Side-chain replacements in an antibody against a coral PARP domain

The target is a PARP catalytic domain-containing protein from the stony corals, Scleractinia, and the sequence used here may be just one domain of it.

Target sequence: MKGGHQYHRPYGWNRIALKVVRKFGYNEWLGPNGIRTEGAPNEWAVSYHGTAIENADKIIKEGYKPGPRAAYGKGIYSSPNIEMVENHYAQQFDHKGKRYLIAFQNRVNPDRIKIISAEKTGVGADYWLTQKGEIRPYGVLIKEVK

The binder is an antibody Fv with this starting sequence: VH: QVQLQESGPGLVKPSETLSLTCTVSGGSISSSSYSWGWIRQPPGKGLEWIGSINYKGATSYNPSLKSRVTISVDTSKNQFSLKMNSMTAADTAVYYCARLRLKAENPDYFRLIQYFDYWGQGTLVTVSS VL: QSALTQPPSVSGAPGQRVAISCTGSSANIGDGNYVHWYQQLPRTAPKLLIYGNNKRPSGVPDRFSGSQSGTSASLVITGLQPEDEADYFCQSDDYTEGRKVFGTGTKVTVL

Predicted complex (target, then binder):
Amino acid sequence: MKGGHQYHRPYGWNRIALKVVRKFGYNEWLGPNGIRTEGAPNEWAVSYHGTAIENADKIIKEGYKPGPRAAYGKGIYSSPNIEMVENHYAQQFDHKGKRYLIAFQNRVNPDRIKIISAEKTGVGADYWLTQKGEIRPYGVLIKEVK
Amino acid sequence: QVQLQESGPGLVKPSETLSLTCTVSGGSISSSSYSWGWIRQPPGKGLEWIGSINYKGATSYNPSLKSRVTISVDTSKNQFSLKMNSMTAADTAVYYCARLRLKAENPDYFRLIQYFDYWGQGTLVTVSS
Amino acid sequence: QSALTQPPSVSGAPGQRVAISCTGSSANIGDGNYVHWYQQLPRTAPKLLIYGNNKRPSGVPDRFSGSQSGTSASLVITGLQPEDEADYFCQSDDYTEGRKVFGTGTKVTVL
């Protein structure tokens, strides 16, 4: 559990941590002293966001931006379910003759999540809708497609 | 070529439970690209979505039917099934199974294009004493 | 309720153009949801004709085209052929209710 929500560990993915301290200030949203501690006050929840490789650099440099009007409202969409993100949203890219998937691992303010339930999404997982500043990428996930 | 075939009784008594099975051939039901749906059409009328299921068993139901519908999947048999309780004459219809294609056009918005790309032939279910 | 509105019938002579409207609401088509079209020949199952507003699957002739604007969508058949005589249904998602909604259906008659 992270920030009062189930933490879905990204099994099978390699994680590259982002240097978020310089971009977003102090790491209190990760828990005390930036250390992952379950149940800590003000700890943010974990979500995932699939994207295309050409967008990843922009997300790293500028953070998330709300997209055009989407089905459940304007904002930044993510999901706590890494498997659903892998299956539907992480786009493949080629690098040195191999294929990879890319996704972002985020921390999300649990007090500011609009949850669209799995029953409404139709993909077997919840969507989390947040506004700018309430979701922060803190890791890049890379998985080889074999 | 993927093919879907409905099977089950064509006659159901009022208040009883309808049980239908859809057998998928020419492709695997165990795919994250697809969900599997049931749609019905009363004689001479339009189409009504009943519900859908993915290979991991996650369901979505038409809210107007949800209280009496159960959809299940059996990946080992490459099949999915419909149970509908408390049948009445108003439930007389042709029942179709169909493959629901899920396609992300823009992953940043979490919007999927969701459409039925292959349909079974349909099976008429009559509810009569 | 929960249905997209279509005209009950349209007709045209061979070679002519017909258009079928599909009207929804801000909760479905007007919310940016995609519209799909199905053709149902007499006593057969529906068959996918157009998906994602305007995309044709392989094997569908280019005389079928779709478009979407605002809360409405349109299917256009140019060069109408006798084999186009069928029922046509639009379909979209209604995320307010978490359901898939079909149109009321349009019978195309070829004169």

The site on the target includes an aromatic patch around His88, Tyr89 and Tyr127, the acidic Glu83 and Glu86, and loops carrying Arg69 and Val123. Binder residues take the prefix H: for the heavy chain or L: for the light chain, and unprefixed three-letter names belong to the target. Numbering runs sequentially along each chain. Every structure and outcome here is computed, with no measured affinity behind it. The starting design serves as the first running best.

Trial 1 changes H:serine 32 to glutamine, H:leucine 112 to tryptophan and H:glutamine 114 to histidine. The variant is predicted to lose a great deal of affinity. Originally H:Ser32 rests against Asn87, H:Leu112 lies against Tyr89 and Val123, and H:Gln114 grazes Thr121. The variant cannot be placed reliably on the target, and no single replacement can be blamed.

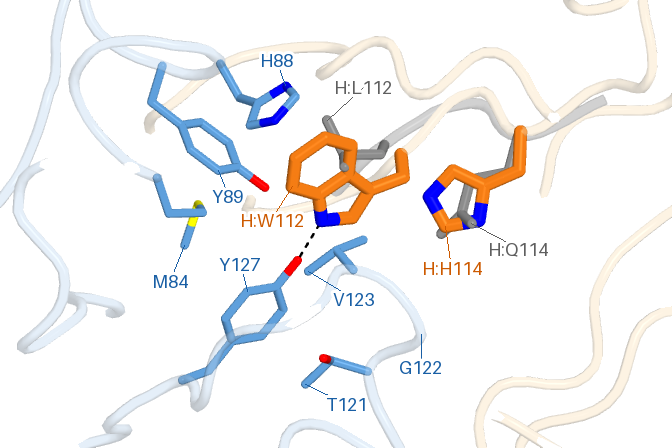
H:leucine 112 to tryptophan and H:glutamine 114 to histidine, with old side chains gray, new ones orange, and target residues including Tyr89, Thr121 and Val123 blue. Only one of the repeated predictions is pictured each time, with dashes for its possible hydrogen bonds; the discussion ignores those that don't recur across predictions.

Trial 2 changes H:lysine 56 to phenylalanine, in CDR-H2. Computed binding strength is far lower than for the running best. The lysine forms a salt bridge with Glu83, which an uncharged ring cannot do. That loss is a plausible cause, though the variant yields no trustworthy structure to inspect.

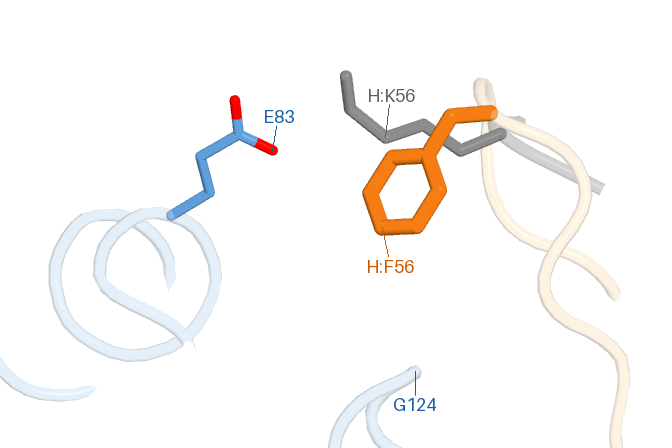
H:lysine 56 to phenylalanine, with target Glu83 and Gly124.

Trial 3 changes H:leucine 102 to phenylalanine, in CDR-H3. All told, the variant is expected to bind more strongly. Leucine touches only His88, whereas the ring spans His88 and Val123, probably burying more nonpolar surface. Elsewhere, H:Ser32 gains hydrogen bonding to Asn87, and H:Tyr55 to Glu83. This becomes the running best.

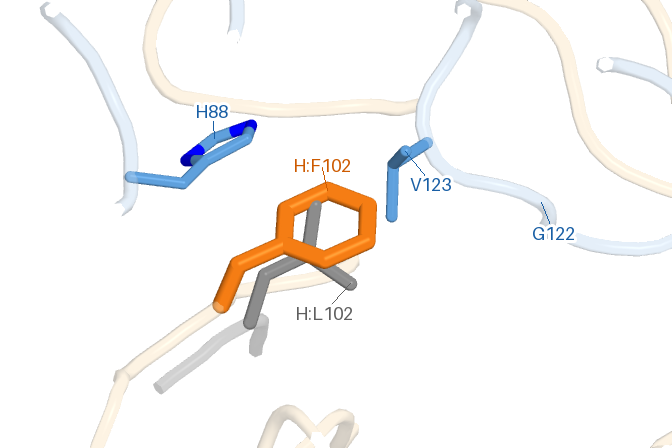
H:leucine 102 to phenylalanine, with target His88, Gly122 and Val123.

Trial 4 changes H:serine 32 to arginine, in CDR-H1. The predicted effect on binding is favorable. Serine hydrogen-bonds to Asn87, while the long, positive arginine lies along Asn87 and forms salt bridges with Glu83 and Glu86. Pairing with these acids apparently outweighs any repulsion from nearby Lys143. The arginine is carried forward.

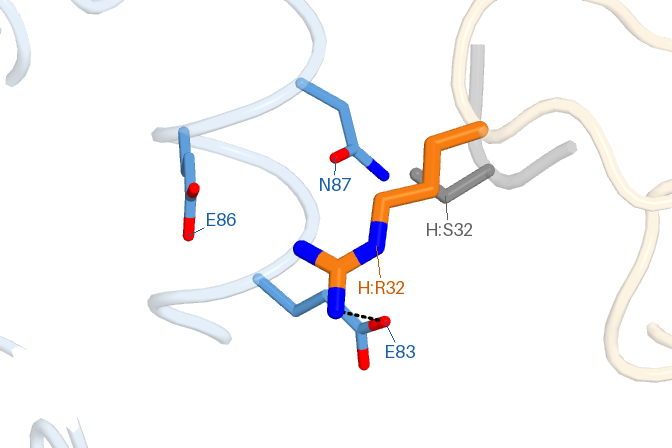
H:serine 32 to arginine, with target Glu83, Glu86 and Asn87.

Trial 5 changes L:tyrosine 95 to phenylalanine, in CDR-L3. This leaves modelled affinity about as it is. Either ring sits against Ala71 and Tyr72, suggesting that the hydroxyl adds little. The running best keeps its tyrosine.

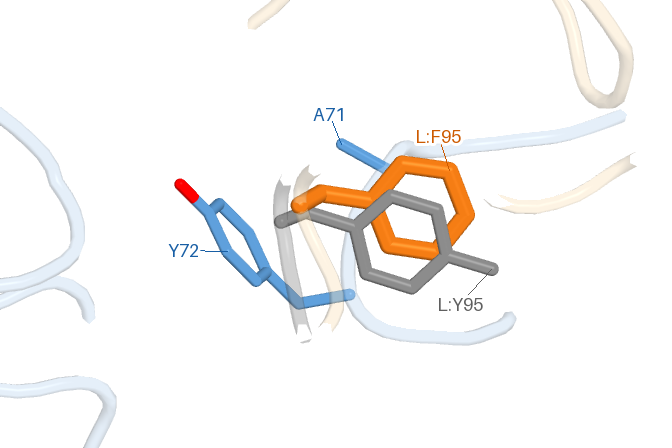
L:tyrosine 95 to phenylalanine, with target Ala71 and Tyr72.

Consider trial 6, which changes H:serine 33 to histidine, H:serine 60 to phenylalanine and H:aspartate 108 to serine. Together they hurt predicted binding. H:His33 stays at the margin, H:Phe60 trades a hydrogen bond to the Glu119 backbone for contact with Gly122, and the shorter H:Ser108 loses Asn55. The salt bridge from H:Lys66 to Glu119 also goes. Lost polar contacts may explain the decline, but the replacements cannot be judged separately.

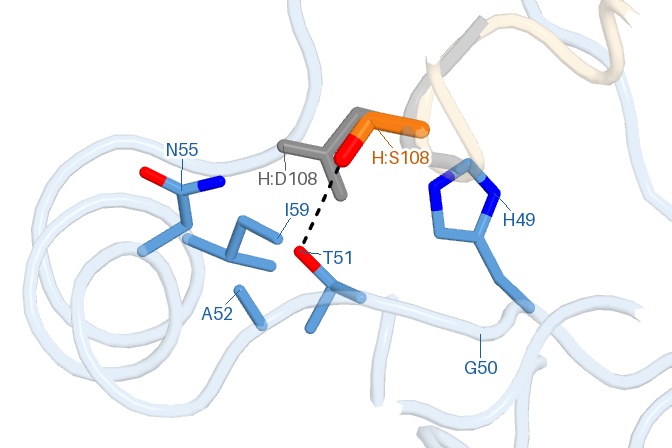
H:aspartate 108 to serine, with target His49, Thr51 and Asn55.

Trial 7 changes H:phenylalanine 102 to tyrosine. The variant is predicted to keep roughly the affinity of the running best. The ring still covers His88 and Val123, and its hydroxyl adds a hydrogen bond to the Gly122 backbone. Such a bond may only repay the cost of removing water from both partners. Phenylalanine stays.

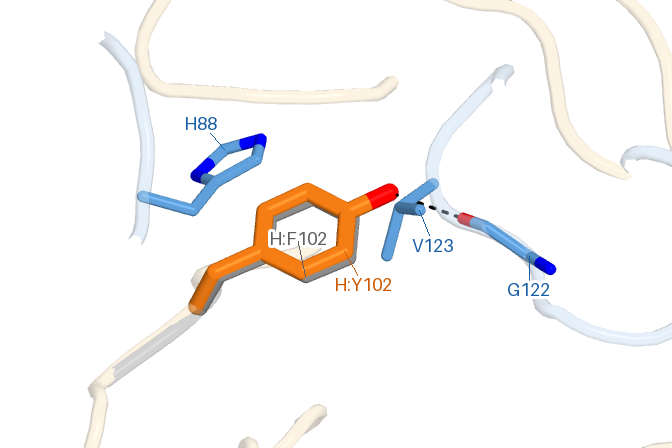
H:phenylalanine 102 to tyrosine, with target His88, Gly122 and Val123.

Trial 8 changes H:arginine 111 to lysine, in CDR-H3. Computed binding strength seems level with the running best. Arginine leans on Arg69, whereas lysine only brushes it, and L:Asp31 picks up a salt bridge to Arg69. Meanwhile H:Tyr55 loses its bond to Glu83, so gains and losses may cancel. Lysine is not adopted.

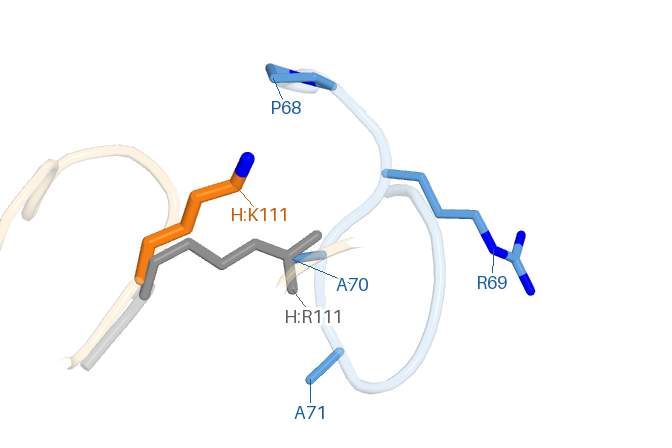
H:arginine 111 to lysine, with the target loop from Pro68 to Ala71.

Trial 9 changes H:tyrosine 55 to lysine, H:phenylalanine 110 to leucine and H:leucine 112 to threonine. All told, the variant is expected to bind far more weakly. In the running best, H:Tyr55 hydrogen-bonds to Glu83 and Asn87, H:Phe110 nestles among Tyr77, Tyr89 and Tyr127, and H:Leu112 covers His88, Tyr89 and Val123. Shrinking these nonpolar side chains could hollow out the interface, but no dependable complex emerges to show which replacement matters.

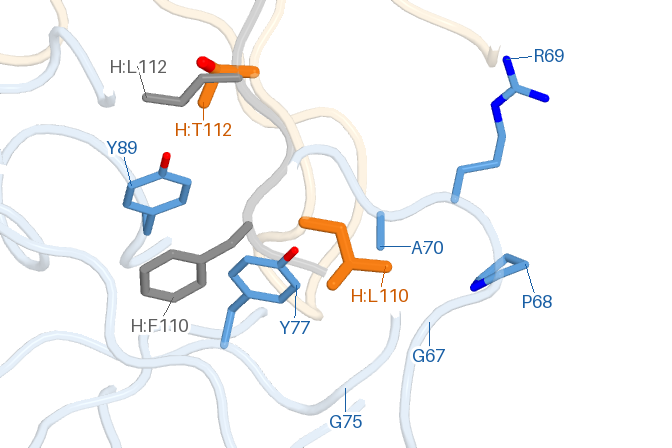
H:phenylalanine 110 to leucine and H:leucine 112 to threonine, with target Arg69, Tyr77 and Tyr89.

Trial 10 changes H:serine 33 to proline, in CDR-H1. The predicted effect is unfavorable. Both residues only skim His88, but neighboring H:Arg32 loses its salt bridge to Glu83, and H:Tyr55 its bond to Asn87. Proline restricts the backbone, so it may act by shifting the residues around it.

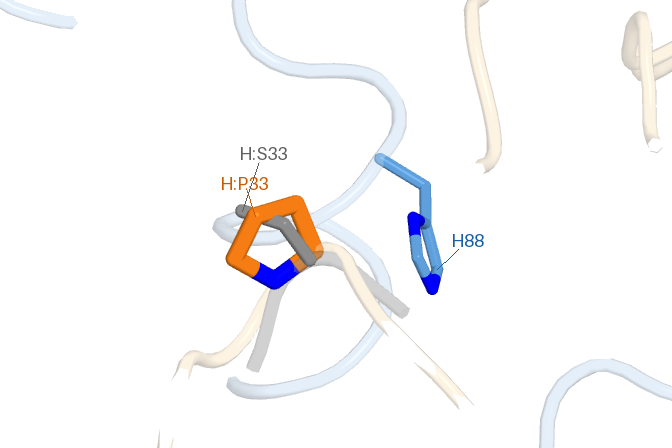
H:serine 33 to proline, with target His88.

Trial 11 changes H:tyrosine 55 to glycine, in CDR-H2. This weakens modelled affinity. With the side chain gone, the hydrogen bonds to Glu83 and Asn87 vanish and no lasting contact at this position replaces them. Glycine may also loosen the loop.

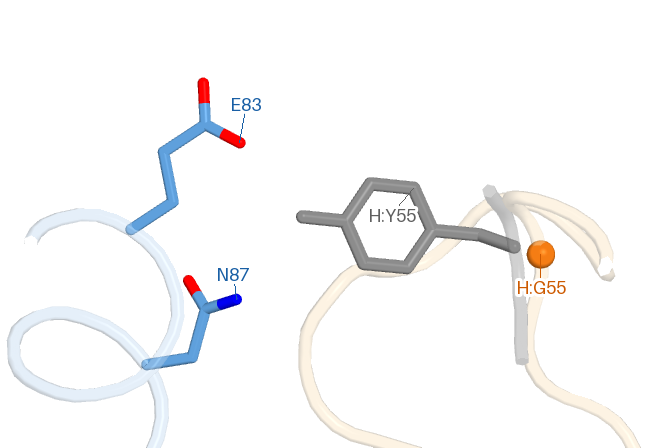
H:tyrosine 55 to glycine, with target Glu83 and Asn87.

Consider trial 12, which changes H:phenylalanine 102 to threonine and H:aspartate 108 to glutamate. The pair badly hurts predicted binding. The small threonine keeps His88 but loses Val123, while glutamate preserves the hydrogen bonds to His49, Thr51 and Asn55. H:Gln114 also loses its bond to Thr121. Reduced nonpolar contact or strain from the longer acid could contribute, and this trial cannot separate them.

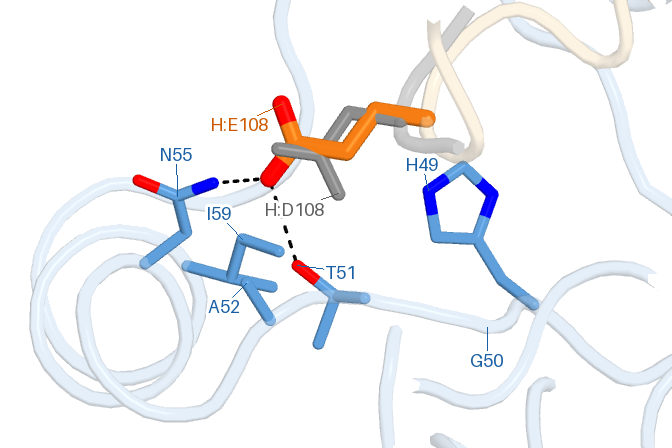
H:aspartate 108 to glutamate, with target His49, Thr51 and Asn55.

Trial 13 changes H:aspartate 108 to phenylalanine, in CDR-H3. The variant is predicted to lose affinity. The ring settles against Asn55 and Ile59, but the hydrogen bonds to His49, Thr51 and Asn55 disappear, and adjacent H:Pro107 leaves Tyr89 and Gln91. The bulky ring seems to disturb more than it adds.

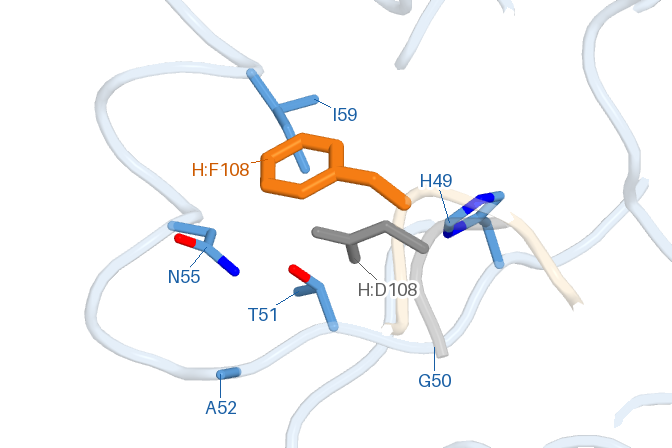
H:aspartate 108 to phenylalanine, with target His49, Thr51, Asn55 and Ile59.

Trial 14 changes H:phenylalanine 102 to leucine and H:arginine 111 to glutamate. Computed binding strength is about level with the running best. H:Glu111 rests on Arg69 as arginine does, forming no salt bridge despite its opposite charge. Unlike in the starting design, H:Leu102 reaches both His88 and Val123, hinting that this span matters more than the ring itself, although the replacements could also offset each other. Neither is kept.

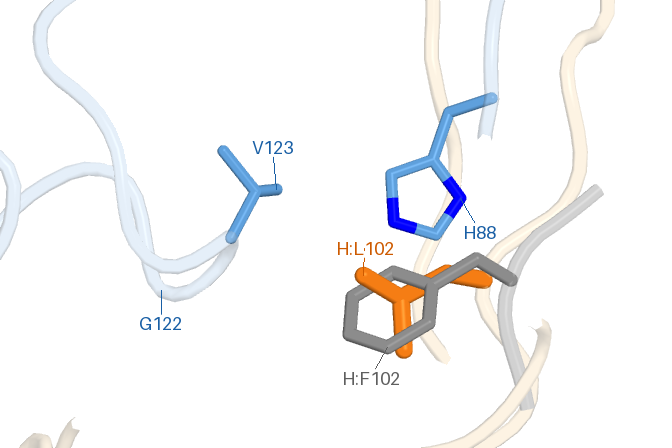
H:phenylalanine 102 to leucine, with target His88, Gly122 and Val123.

Trial 15 changes H:serine 35 to phenylalanine, in CDR-H1, and H:glutamine 114 to arginine, in CDR-H3. All told, the variant is expected to bind more strongly. Serine has no persistent contact, whereas the ring reaches Val123. Arginine keeps glutamine's hydrogen bond to the Thr121 backbone and also bonds to Tyr127. Either longer side chain could help, as could new contacts from L:Asp31 to Arg69 and Ala71. Both replacements enter the running best.

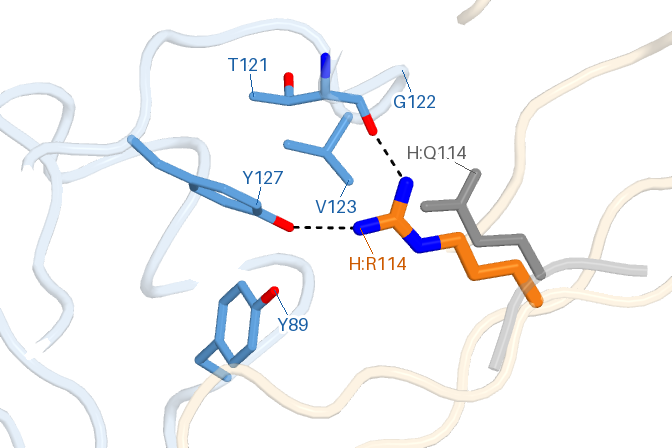
H:glutamine 114 to arginine, with target Thr121, Val123 and Tyr127.

Trial 16 changes H:aspartate 108 to leucine. The predicted effect is roughly neutral. In the new running best, the aspartate no longer holds the target steadily, so there may be little to lose. Leucine lies against Asn55 and Ile59, and its backbone hydrogen-bonds to His49. The contacts do not explain why this brings no gain. Aspartate stays.

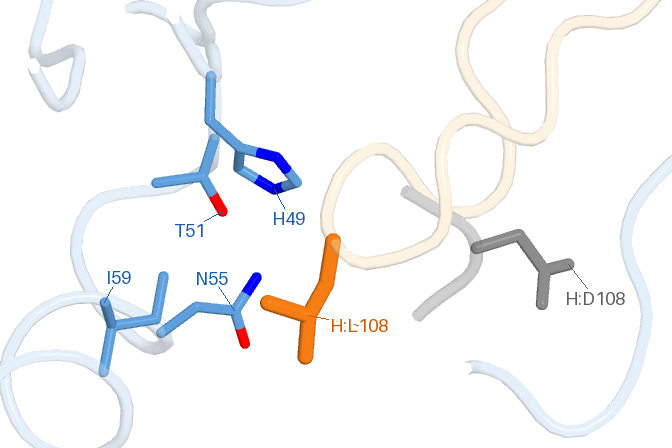
H:aspartate 108 to leucine, with the old binder overlaid on the new pose beside target His49, Asn55 and Ile59.

Trial 17 changes H:aspartate 108 to leucine, H:arginine 111 to leucine and L:tyrosine 95 to serine. This improves modelled affinity. H:Leu108 repeats its contacts from trial 16. H:Leu111 rests against Arg69 in place of arginine's bond to that residue's backbone, and Arg69 switches its salt bridge from L:Asp31 to H:Glu105. L:Ser95 keeps tyrosine's contact with Ala71 and Tyr72 and adds a hydrogen bond to the Ala71 backbone. Since H:Leu108 alone is neutral, the gain presumably needs at least one of the other replacements. All three are kept.

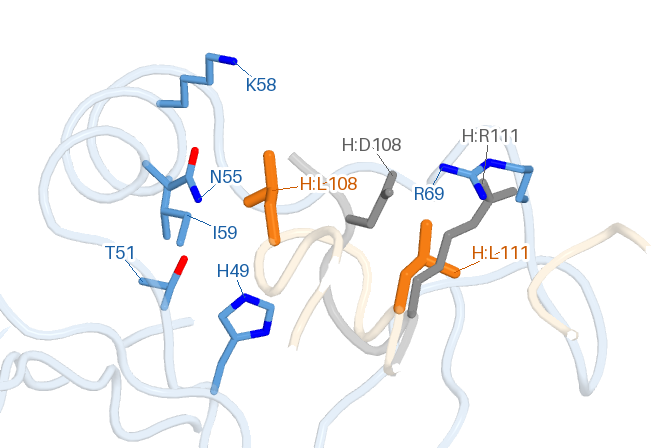
H:aspartate 108 to leucine and H:arginine 111 to leucine, with the old binder overlaid on the new pose beside target Asn55, Ile59 and Arg69.

This variant is the overall best and is predicted to bind far more strongly than the start. It carries H:Arg32, H:Phe35, H:Phe102, H:Leu108, H:Leu111, H:Arg114 and L:Ser95.

Final sequence: VH: QVQLQESGPGLVKPSETLSLTCTVSGGSISSRSYFWGWIRQPPGKGLEWIGSINYKGATSYNPSLKSRVTISVDTSKNQFSLKMNSMTAADTAVYYCARLRFKAENPLYFLLIRYFDYWGQGTLVTVSS VL: QSALTQPPSVSGAPGQRVAISCTGSSANIGDGNYVHWYQQLPRTAPKLLIYGNNKRPSGVPDRFSGSQSGTSASLVITGLQPEDEADYFCQSDDSTEGRKVFGTGTKVTVL

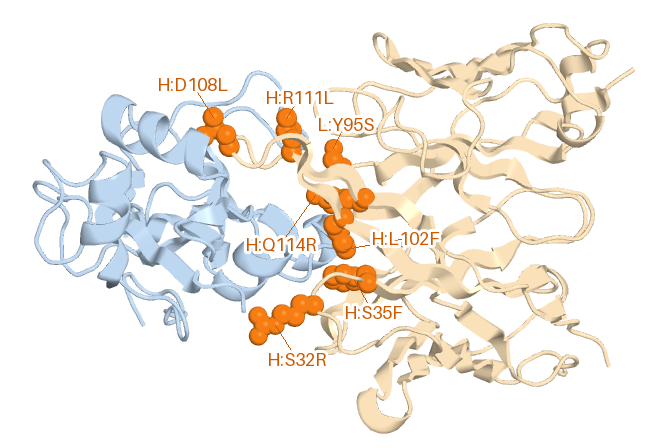
The final complex, with the target pale blue, the binder pale orange and side chains that differ from the start as orange spheres.

Against this target, the predictions favor positive charges and hydrogen-bond donors facing Glu83, Glu86 and Asn87, as supplied by H:Arg32, H:Tyr55 and H:Lys56. They also favor large nonpolar side chains over the aromatic patch, with H:Phe102 spanning His88 and Val123. H:Phe110 and H:Leu112 appear to anchor that patch, though neither is tested alone. H:Phe35 and H:Arg114 are favored as a pair near Val123 and Tyr127, and H:Leu108, H:Leu111 and L:Ser95 as a group, with H:111 and L:95 tolerating varied side chains. The predictions argue against phenylalanine at H:56 or H:108, proline at H:33 and glycine at H:55, and they suggest that an added hydrogen bond or contact is not by itself enough to improve a design.